# Designing a minibinder against a RelA/SpoT domain protein

A tryptophan sits among the alanines, leucines and isoleucines of a largely helical, nonpolar surface on our target, a RelA/SpoT domain-containing protein from Pseudomonadota. The binder is a helical miniprotein of 63 residues.

Target sequence: MKISKAVRDAYAHNEERYLRLQDEVTLTLKSRVEESHWFFLGRVKKLESFALKIETGRVDDITAPDDFFGCTIVVPNALALPAAEALVLEHYDFKKRRPSSDTETHKPPHSFVFDDIRMYVTRRDTISGRNGDLTGLPFEVQIKTILQHAWTIATHDLVYKSDAVSWSKERIAFQVKAMLEHAEIAIAEAPNLAASRSVAKQDASTVQLEEVITQVVAFWQADQLPKDVKRLATSVVDLLNTCDLKADSLTAILAAERDRLGSIALNLSPYAFTLQALANSGTAAFEEKFKRRHVRTKVVIHADMEVPQWMKDGHARIRVL

Starting binder: SDEEEREFLEAAAGLIRLLFRALEEPTPDSPAIMRRAMALLIEMATNPSTEAMRAAQRFLRSV

Co-folded model of the target and the binder:
């Protein structure tokens, strides 16, 4: 590609300032973007890309191009897009946005180019006066989702190849983009979907488990519980079901055993304490319920437990440690 | 780190390339491959993490 002296001189004039701008914007934005667990990418335009843009008449001011430095913020999904825009505007002065608002697009409905956000901003005056010649320099910030950016990476060879006459490859690219747009909508609307009556249904076993988890977390301090509270609660549900008890009985049964002992027996695991509490509860009728013919529940007892004598006397489904 | 972030985005792009291949050269396994690839992409977009990336990488190696 042949590049005129005027274009080379304009590029050289801009490059030094925009490299300093890149360093400054990176220092300002990258740490803030990483605090949110987002991604930051930045680049200064290459000479050939600059020359091509000038040749096509897409540059309004050759001495301060809007996109000589460009960066990209990648957010997880569309829910985070407003927060990313707000971050950019916290640090830089607004110049222009494409699209002008969230409700506008210039793309026809059959187009599959993502309508990513492009913000054109200018560098503010600094209180220190450092790099004062950078004041007012415009630059581009693109804001994309993970799916939008990954699609761009994945399709780079498809877009770059000159054999775009492959109808089947374009058709497949359309199908994949439609799947990603559907996924983006589903992710963004998940809070509304979770509240809808058609999705918010729960079965009785899920409700029971949630109720047991709530009571277990309320009865013990967090450092007294295992890391996997759900597994503990599942085992407690099995004990309650053995006794034909509802989850709302659990706290009263635990409290009665704590009051009988004068304290929570911290030498016992939460499961062992719960078993002991059920075994000593008159409400649970544990001996009668456990001994029924259809019951397959197996339990372990040990010397530190204060359980009724019938459990110590032995049973096929009780193991003594 | 910058390298882990690049790996994350490349893993997501790899899953998207896998969707292209599953549609371009379909096999009896293509529907299962596409369902798993989409599930991994949604997980990466909902809860980006090293775990999500490594699950994607393991799946990409398995196909």
């Amino acid at each position: 590609m042949k590049i005129s002296k005027a274009v080379r001189d304009a590029y050289a004039h801009n490059e030094e300032r925009y490299l300093r701008l890149q360093d400054e914007v990176t220092l300002t934005l990258k740490s803030r973007v990483e605090e949110s667990h987002w991604f930051f990418l930045g680049r200064v335009k290459k000479l050939e890309s600059f020359a091509l843009k000038i040749e096509t008449g897409r540059v309004d001011d050759i001495t301060a191009p809007d996109d000589f430095f460009g960066c990209t913020i990648v957010v997880p999904n569309a829910l985070a897009l407003p927060a990313a825009e707000a971050l950019v505007l916290e640090h830089y002065d607004f110049k222009k946005r494409r699209p002008s608002s969230d409700t506008e697009t210039h793309k026809p409905p059959h187009s599959f180019v993502f309508d990513d956000i492009r913000m054109y901003v200018t560098r503010r005056d600094t209180i220190s006066g450092r790099n004062g010649d950078l004041t007012g320099l415009p630059f581009e910030v693109q804001i994309k989702t993970i799916l939008q950016h990954a699609w761009t990476i994945a399709t780079h060879d498809l877009v770059y190849k000159s054999d775009a006459v492959s109808w089947s490859k374009e058709r497949i690219a359309f199908q994949v983009k439609a799947m990603l747009e559907h996924a983006e909508i589903a992710i963004a609307e998940a809070p509304n979907l979770a509240a809808s009556r058609s999705v918010a249904k729960q079965d009785a076993s899920t409700v029971q488990l949630e109720e047991v988890i709530t009571q277990v977390v309320a009865f013990w301090q967090a450092d007294q519980l295992p890391k996997d509270v759900k597994r503990l609660a599942t085992s407690v549900v099995d004990l309650l079901n053995t006794c034909d008890l509802k989850a709302d009985s659990l706290t009263a049964i635990l409290a009665a055993e704590r009051d009988r002992l004068g304290s929570i027996a911290l030498n016992l695991s939460p499961y062992a304490f719960t078993l002991q509490a059920l075994a000593n509860s008159g409400t649970a009728a544990f001996e009668e319920k456990f001994k029924r013919r259809h019951v397959r529940t197996k339990v372990v007892i040990h010397a530190d437990m204060e359980v009724p004598q019938w459990m110590k006397d032995g049973h096929a489904r009780i193991r003594v440690l | 780190s910058d390298e882990e972030e690049r790996e994350f985005l490349e893993a997501a792009a790899g899953l998207i390339r896998l969707l292209f291949r599953a549609l371009e050269e379909p096999t009896p396994d293509s529907p299962a491959i596409m369902r798993r690839a989409m599930a991994l992409l949604i997980e990466m977009a909902t809860n980006p993490s090293t775990e999500a990336m490594r699950a994607a990488q393991r799946f990409l190696r398995s196909v």

That tryptophan, W151, meets I16 of the binder's first helix, which stretches from target F39 to target I172. The second helix lies against target L147, M179 and I187. All structures and binding effects here are computed, and none has been measured in a laboratory. Each mutant is made from, and compared with, the best design so far, called the baseline.

## 1. L9F

L9F, in helix 1, is predicted to strengthen binding. The leucine touches target F39 and H149; phenylalanine keeps these neighbors and also reaches V74, I146 and I153. The larger, flat ring probably fills this mostly nonpolar hollow more completely. Binder R17 also gains a hydrogen bond to the backbone of target I153. L9F enters the baseline.

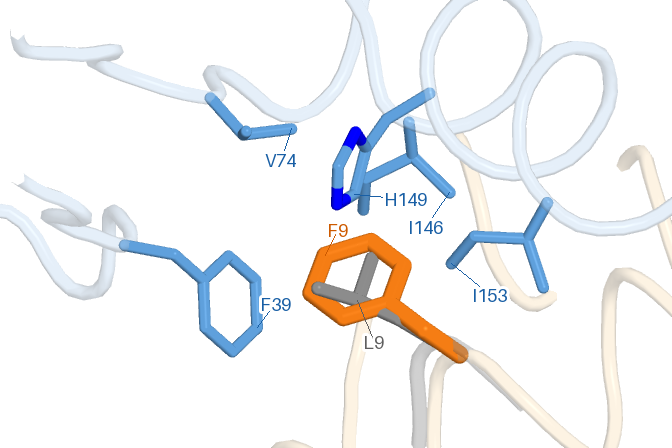
L9F, with the old side chain in gray, the new one in orange, and target F39, V74, I146, H149 and I153 in blue. Each close-up shows one of several predicted models, with close polar atoms joined by dashes; the text goes by what most predictions agree on, which may be fewer bonds.

## 2. E5K and A13D

With E5K and A13D, both in helix 1, predicted affinity decreases sharply. In the baseline, binder E5 lies on target F39 near E34, and binder A13 fits against target I153 and A154. The mutant cannot be placed reliably on the target, so its contacts are unknown. Burying aspartate's charge where a methyl group sat is a plausible cause, but the mutations are not tested separately. Neither is kept.

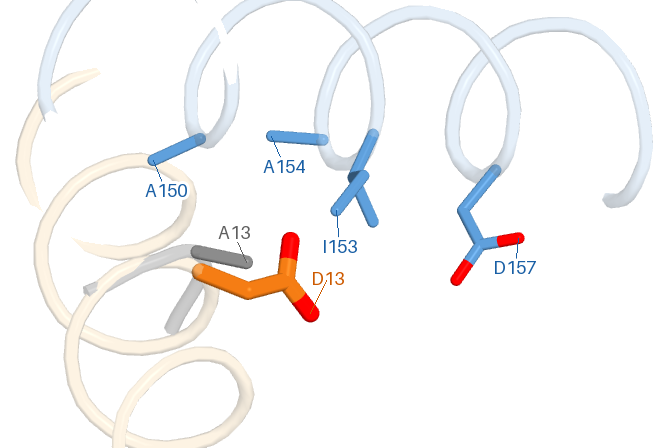
A13D beside target A150, I153, A154 and D157.

## 3. I16V and L19F

The helix 1 pair I16V and L19F underperforms by a wide margin in silico and is dropped. Valine retains isoleucine's target partners, A150, W151, A154 and L180, while phenylalanine retains leucine's, V176 and M179. Elsewhere, binder R17 loses its hydrogen bond to target I153, and binder M34 leaves target M179. These shifts hardly explain so large a loss; a looser fit at 16 or crowding at 19 may contribute.

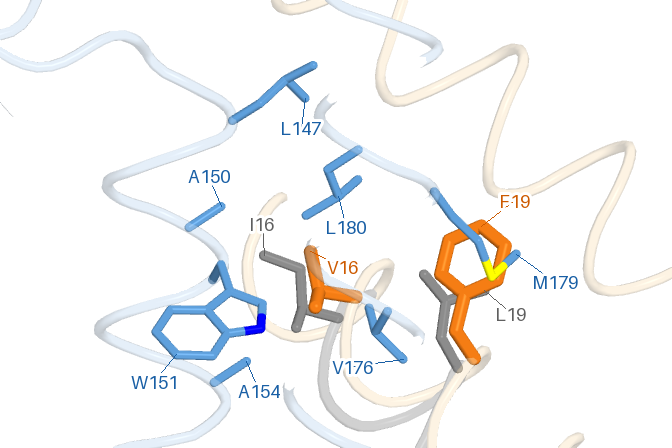
I16V and L19F with target A150, W151, A154, V176, M179 and L180.

## 4. A45V

A45V, in helix 2, is expected to reduce affinity greatly. The alanine rests against target L147 while its backbone hydrogen-bonds to target N77. No dependable complex emerges with valine. Since the backbone comes so close to the target here, a branched side chain may simply lack room. Alanine stays.

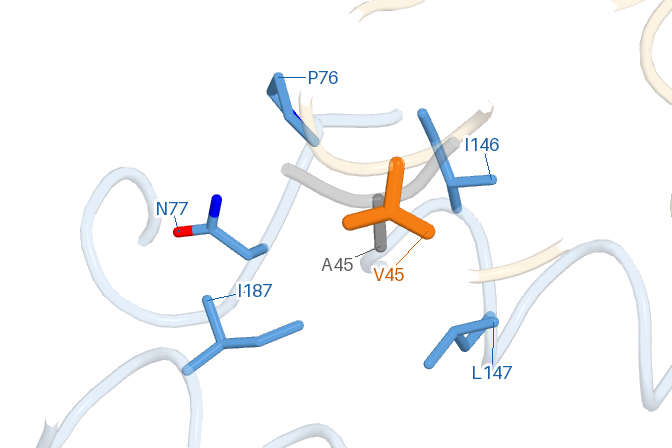
A45V among target P76, N77, I146, L147 and I187.

## 5. A45L

The A45L mutant is expected to be a much weaker binder, and it too has no trustworthy placement. Leucine suits a helix better than valine does, so poor helix formation is unlikely to account for both results. Size fits both: extra bulk could push helix 2 away from target N77 and L147. The baseline is unchanged.

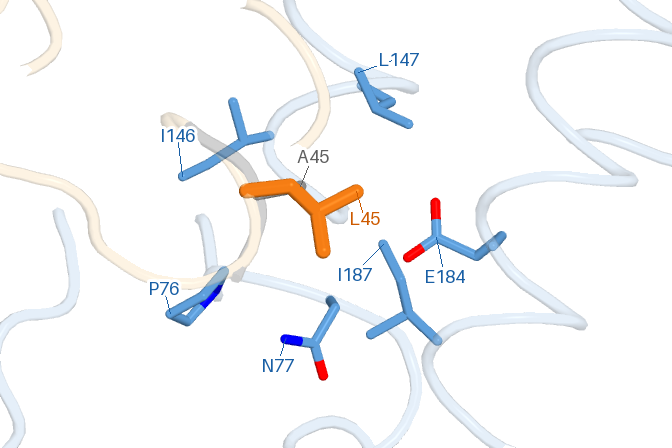
A45L with target P76, N77, I146, L147, E184 and I187.

## 6. I16M

I16M is predicted to weaken binding substantially. Methionine keeps the target contacts around W151 and adds L147, but binder R17 loses its hold on target I153 and A154, and binder L19 parts from target M179. Touching more residues need not mean fitting better. The site may prefer isoleucine's particular shape, which would also fit the mutant containing I16V. I16 is retained.

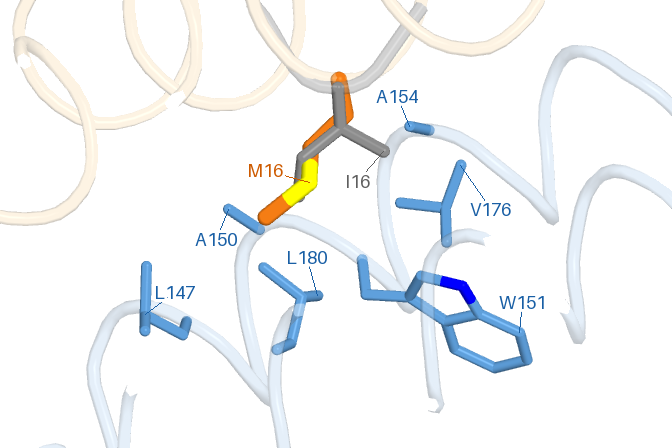
I16M facing target L147, A150, W151, A154, V176 and L180.

## 7. F8L and R17M

Predicted affinity decreases when F8L and R17M are combined in helix 1. Binder F8 spans target F39 and I146, whereas leucine reaches only F39. Methionine at 17 still touches target A154 but cannot donate arginine's hydrogen bonds to the target backbone. Binder F9 also loses target I146 and I153. Either mutation could be responsible, and neither is carried forward.

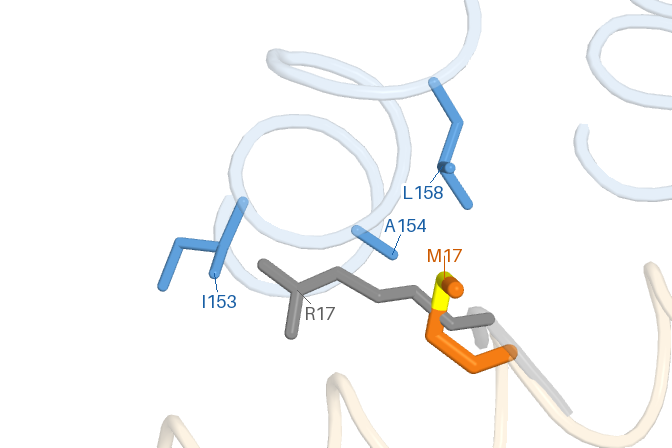
R17M near target I153, A154 and L158.

## 8. E5Y, F8Y, L41I and P48L

A mutant carrying E5Y, F8Y, L41I and P48L strongly underperforms in silico. Binder Y5 adds contacts with target L41 and H149, including a hydrogen bond to the histidine, but binder Y8 loses target F39. In helix 2, I41 touches target L180 as well as L147. Loop residue 48 moves from target P76 and I146 to H37 and F39.

The new contacts may not repay the lost ones, or replacing proline may loosen the loop. No single cause can be assigned, and the baseline stands.

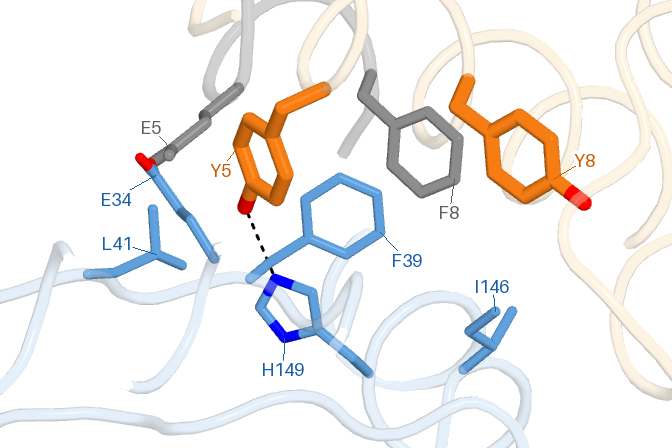
E5Y and F8Y with target E34, F39, L41, I146 and H149.

## 9. E5T and L23Q

Together, E5T and L23Q in helix 1 are expected to enhance affinity. Threonine stays on target F39 and removes a negative charge near target E34, plausibly easing repulsion. At 23, leucine's contact with target I172 gives way to a glutamine that only grazes I172, Q175, V176 and M179. Binder F20 and T46 pick up target A154 and I187, respectively, although binder R17 loses its hydrogen bond to target I153. This comparison cannot divide the credit, and both mutations join L9F in the baseline.

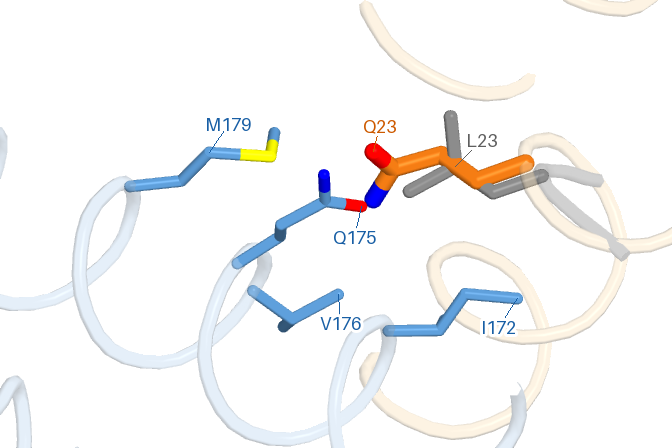
L23Q beside target I172, Q175, V176 and M179.

## 10. F9L and Q23L

Restoring two starting residues through F9L and Q23L is predicted to weaken binding. Leucine at 9 holds only target H149, giving up F39, V74, I146 and I153, while leucine at 23 settles back on target I172. Loss of the ring is the likelier cause, given the effect of L9F alone. The baseline keeps F9 and Q23.

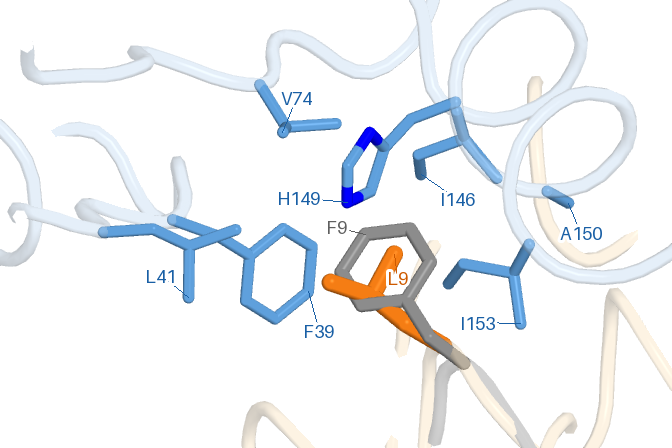
F9L amid target F39, V74, I146, H149 and I153.

## 11. M34K, I42T, T46I and R58E

The combination of M34K, I42T, T46I and R58E outperforms the baseline in silico. In helix 2, lysine at 34 preserves the contact with target M179, presumably through its hydrocarbon stem. Threonine at 42 gives up target A183 but keeps I187, and isoleucine at 46 offers I187 a more hydrophobic partner. Position 58, in helix 3, has no lasting target contact before or after.

Across in helix 1, F20 trades target A154 for W151 and L158, and Q23 hydrogen-bonds to target Q175. The gain could reflect local packing or a subtle reseating of the binder. All four mutations are adopted as a group.

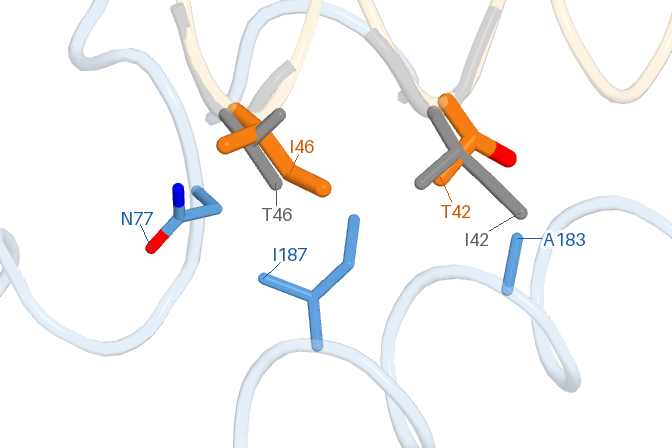
I42T and T46I near target N77, A183 and I187.

## 12. F9E, R17M, E24F and S49R

With F9E, R17M, E24F and S49R, the design is expected to be a far weaker binder. Glutamate at 9 hydrogen-bonds to target H149 and still touches I153, but abandons F39, V74 and I146. Binder M17 remains on target A154, binder F24 adds target S168 to I172, and loop residue R49 newly reaches target H37. A charge in the nonpolar hollow at 9 probably costs more than a hydrogen bond returns, though the other mutations may contribute. None is kept.

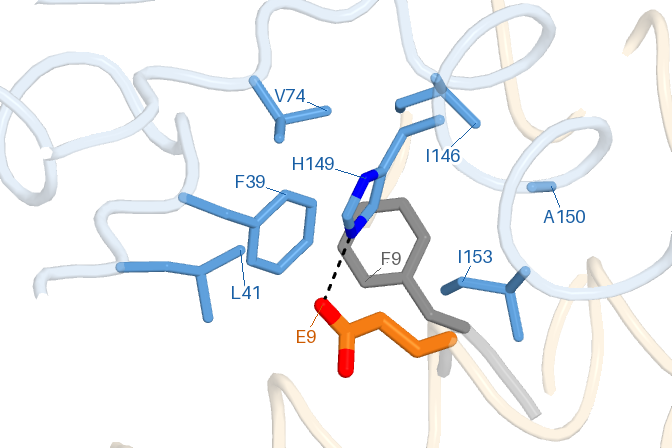
F9E surrounded by target F39, V74, I146, H149 and I153.

## 13. I16E, Q23E, M38F and N47S

Introducing I16E, Q23E, M38F and N47S decreases predicted affinity steeply, and the modelled complex is too uncertain to read. In the baseline, binder I16 sits by target W151, binder Q23 bonds to target Q175, and binder M38 lies on target M179 and L180. Loop residue N47 has no consistent partner. Burying a carboxylate at 16 is the leading suspect, with crowding at 38 another possibility. The mutant is set aside.

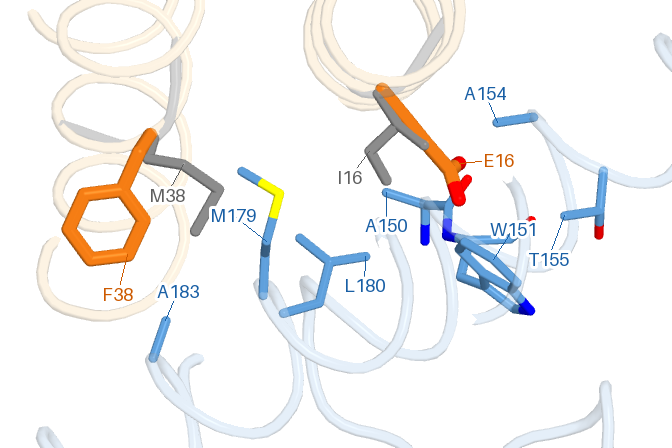
I16E and M38F, laid onto the baseline's pose, with target A150, W151, A154, M179, L180 and A183.

## 14. Q23L

Q23L alone leaves predicted affinity about the same, so Q23 stays. Leucine keeps target I172 and forfeits the hydrogen bond to Q175, while binder F20 exchanges target W151 for A154. Position 23 thus appears to accept either residue. This suggests that E5T drives the gain in mutant 9 and F9L the loss in mutant 10, although the surrounding sequence differs.

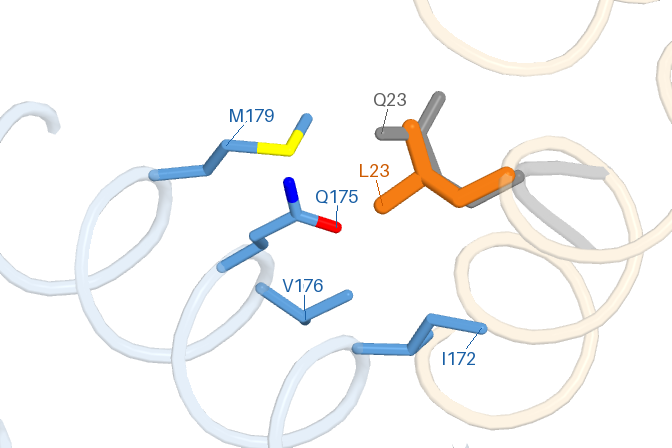
Q23L alongside target I172, Q175, V176 and M179.

## What this target wants from a binder

The best design is mutant 11, which far outperforms the start in silico. It carries E5T, L9F, L23Q, M34K, I42T, T46I and R58E.

Final binder: SDEETREFFEAAAGLIRLLFRAQEEPTPDSPAIKRRAMALLTEMAINPSTEAMRAAQEFLRSV

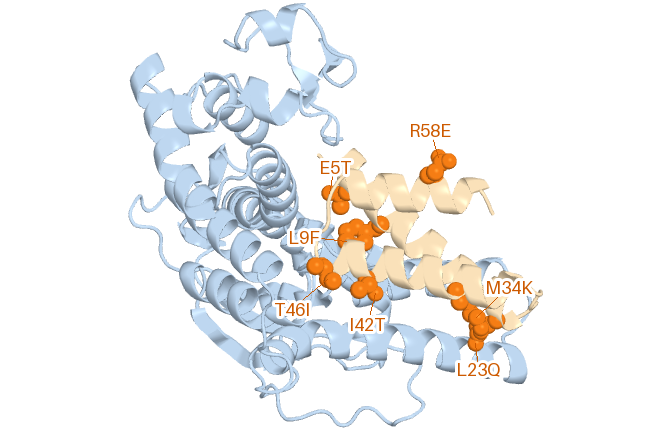
The final complex, with the target in pale blue, the binder in pale orange, and side chains that differ from the start as orange spheres.

The predictions favor a closely fitted hydrophobic face on helix 1. The clearest preferences are phenylalanine at 9, between target F39, V74, I146, H149 and I153, and isoleucine at 16, against target W151. Binder F8, A13 and L19 extend this face, though they are changed only in combinations, and F20 makes broad contacts but is never varied. At the edges, neutral threonine appears to suit position 5 near target E34, position 23 takes glutamine or leucine, and binder D2 keeps a salt bridge to target K30.

On helix 2, the predictions favor a small alanine at 45, where the backbone meets target N77. Nonpolar M38 and L41 cover target M179, L180 and L147, while binder K34, T42 and I46, along with E58 in helix 3, are supported only as a set.

The computed results argue against added bulk at 45 and methionine at 16, and, less directly, against acidic side chains at 9, 13 and 16. On this surface, they favor matching shape and polarity over merely adding contacts or hydrogen bonds.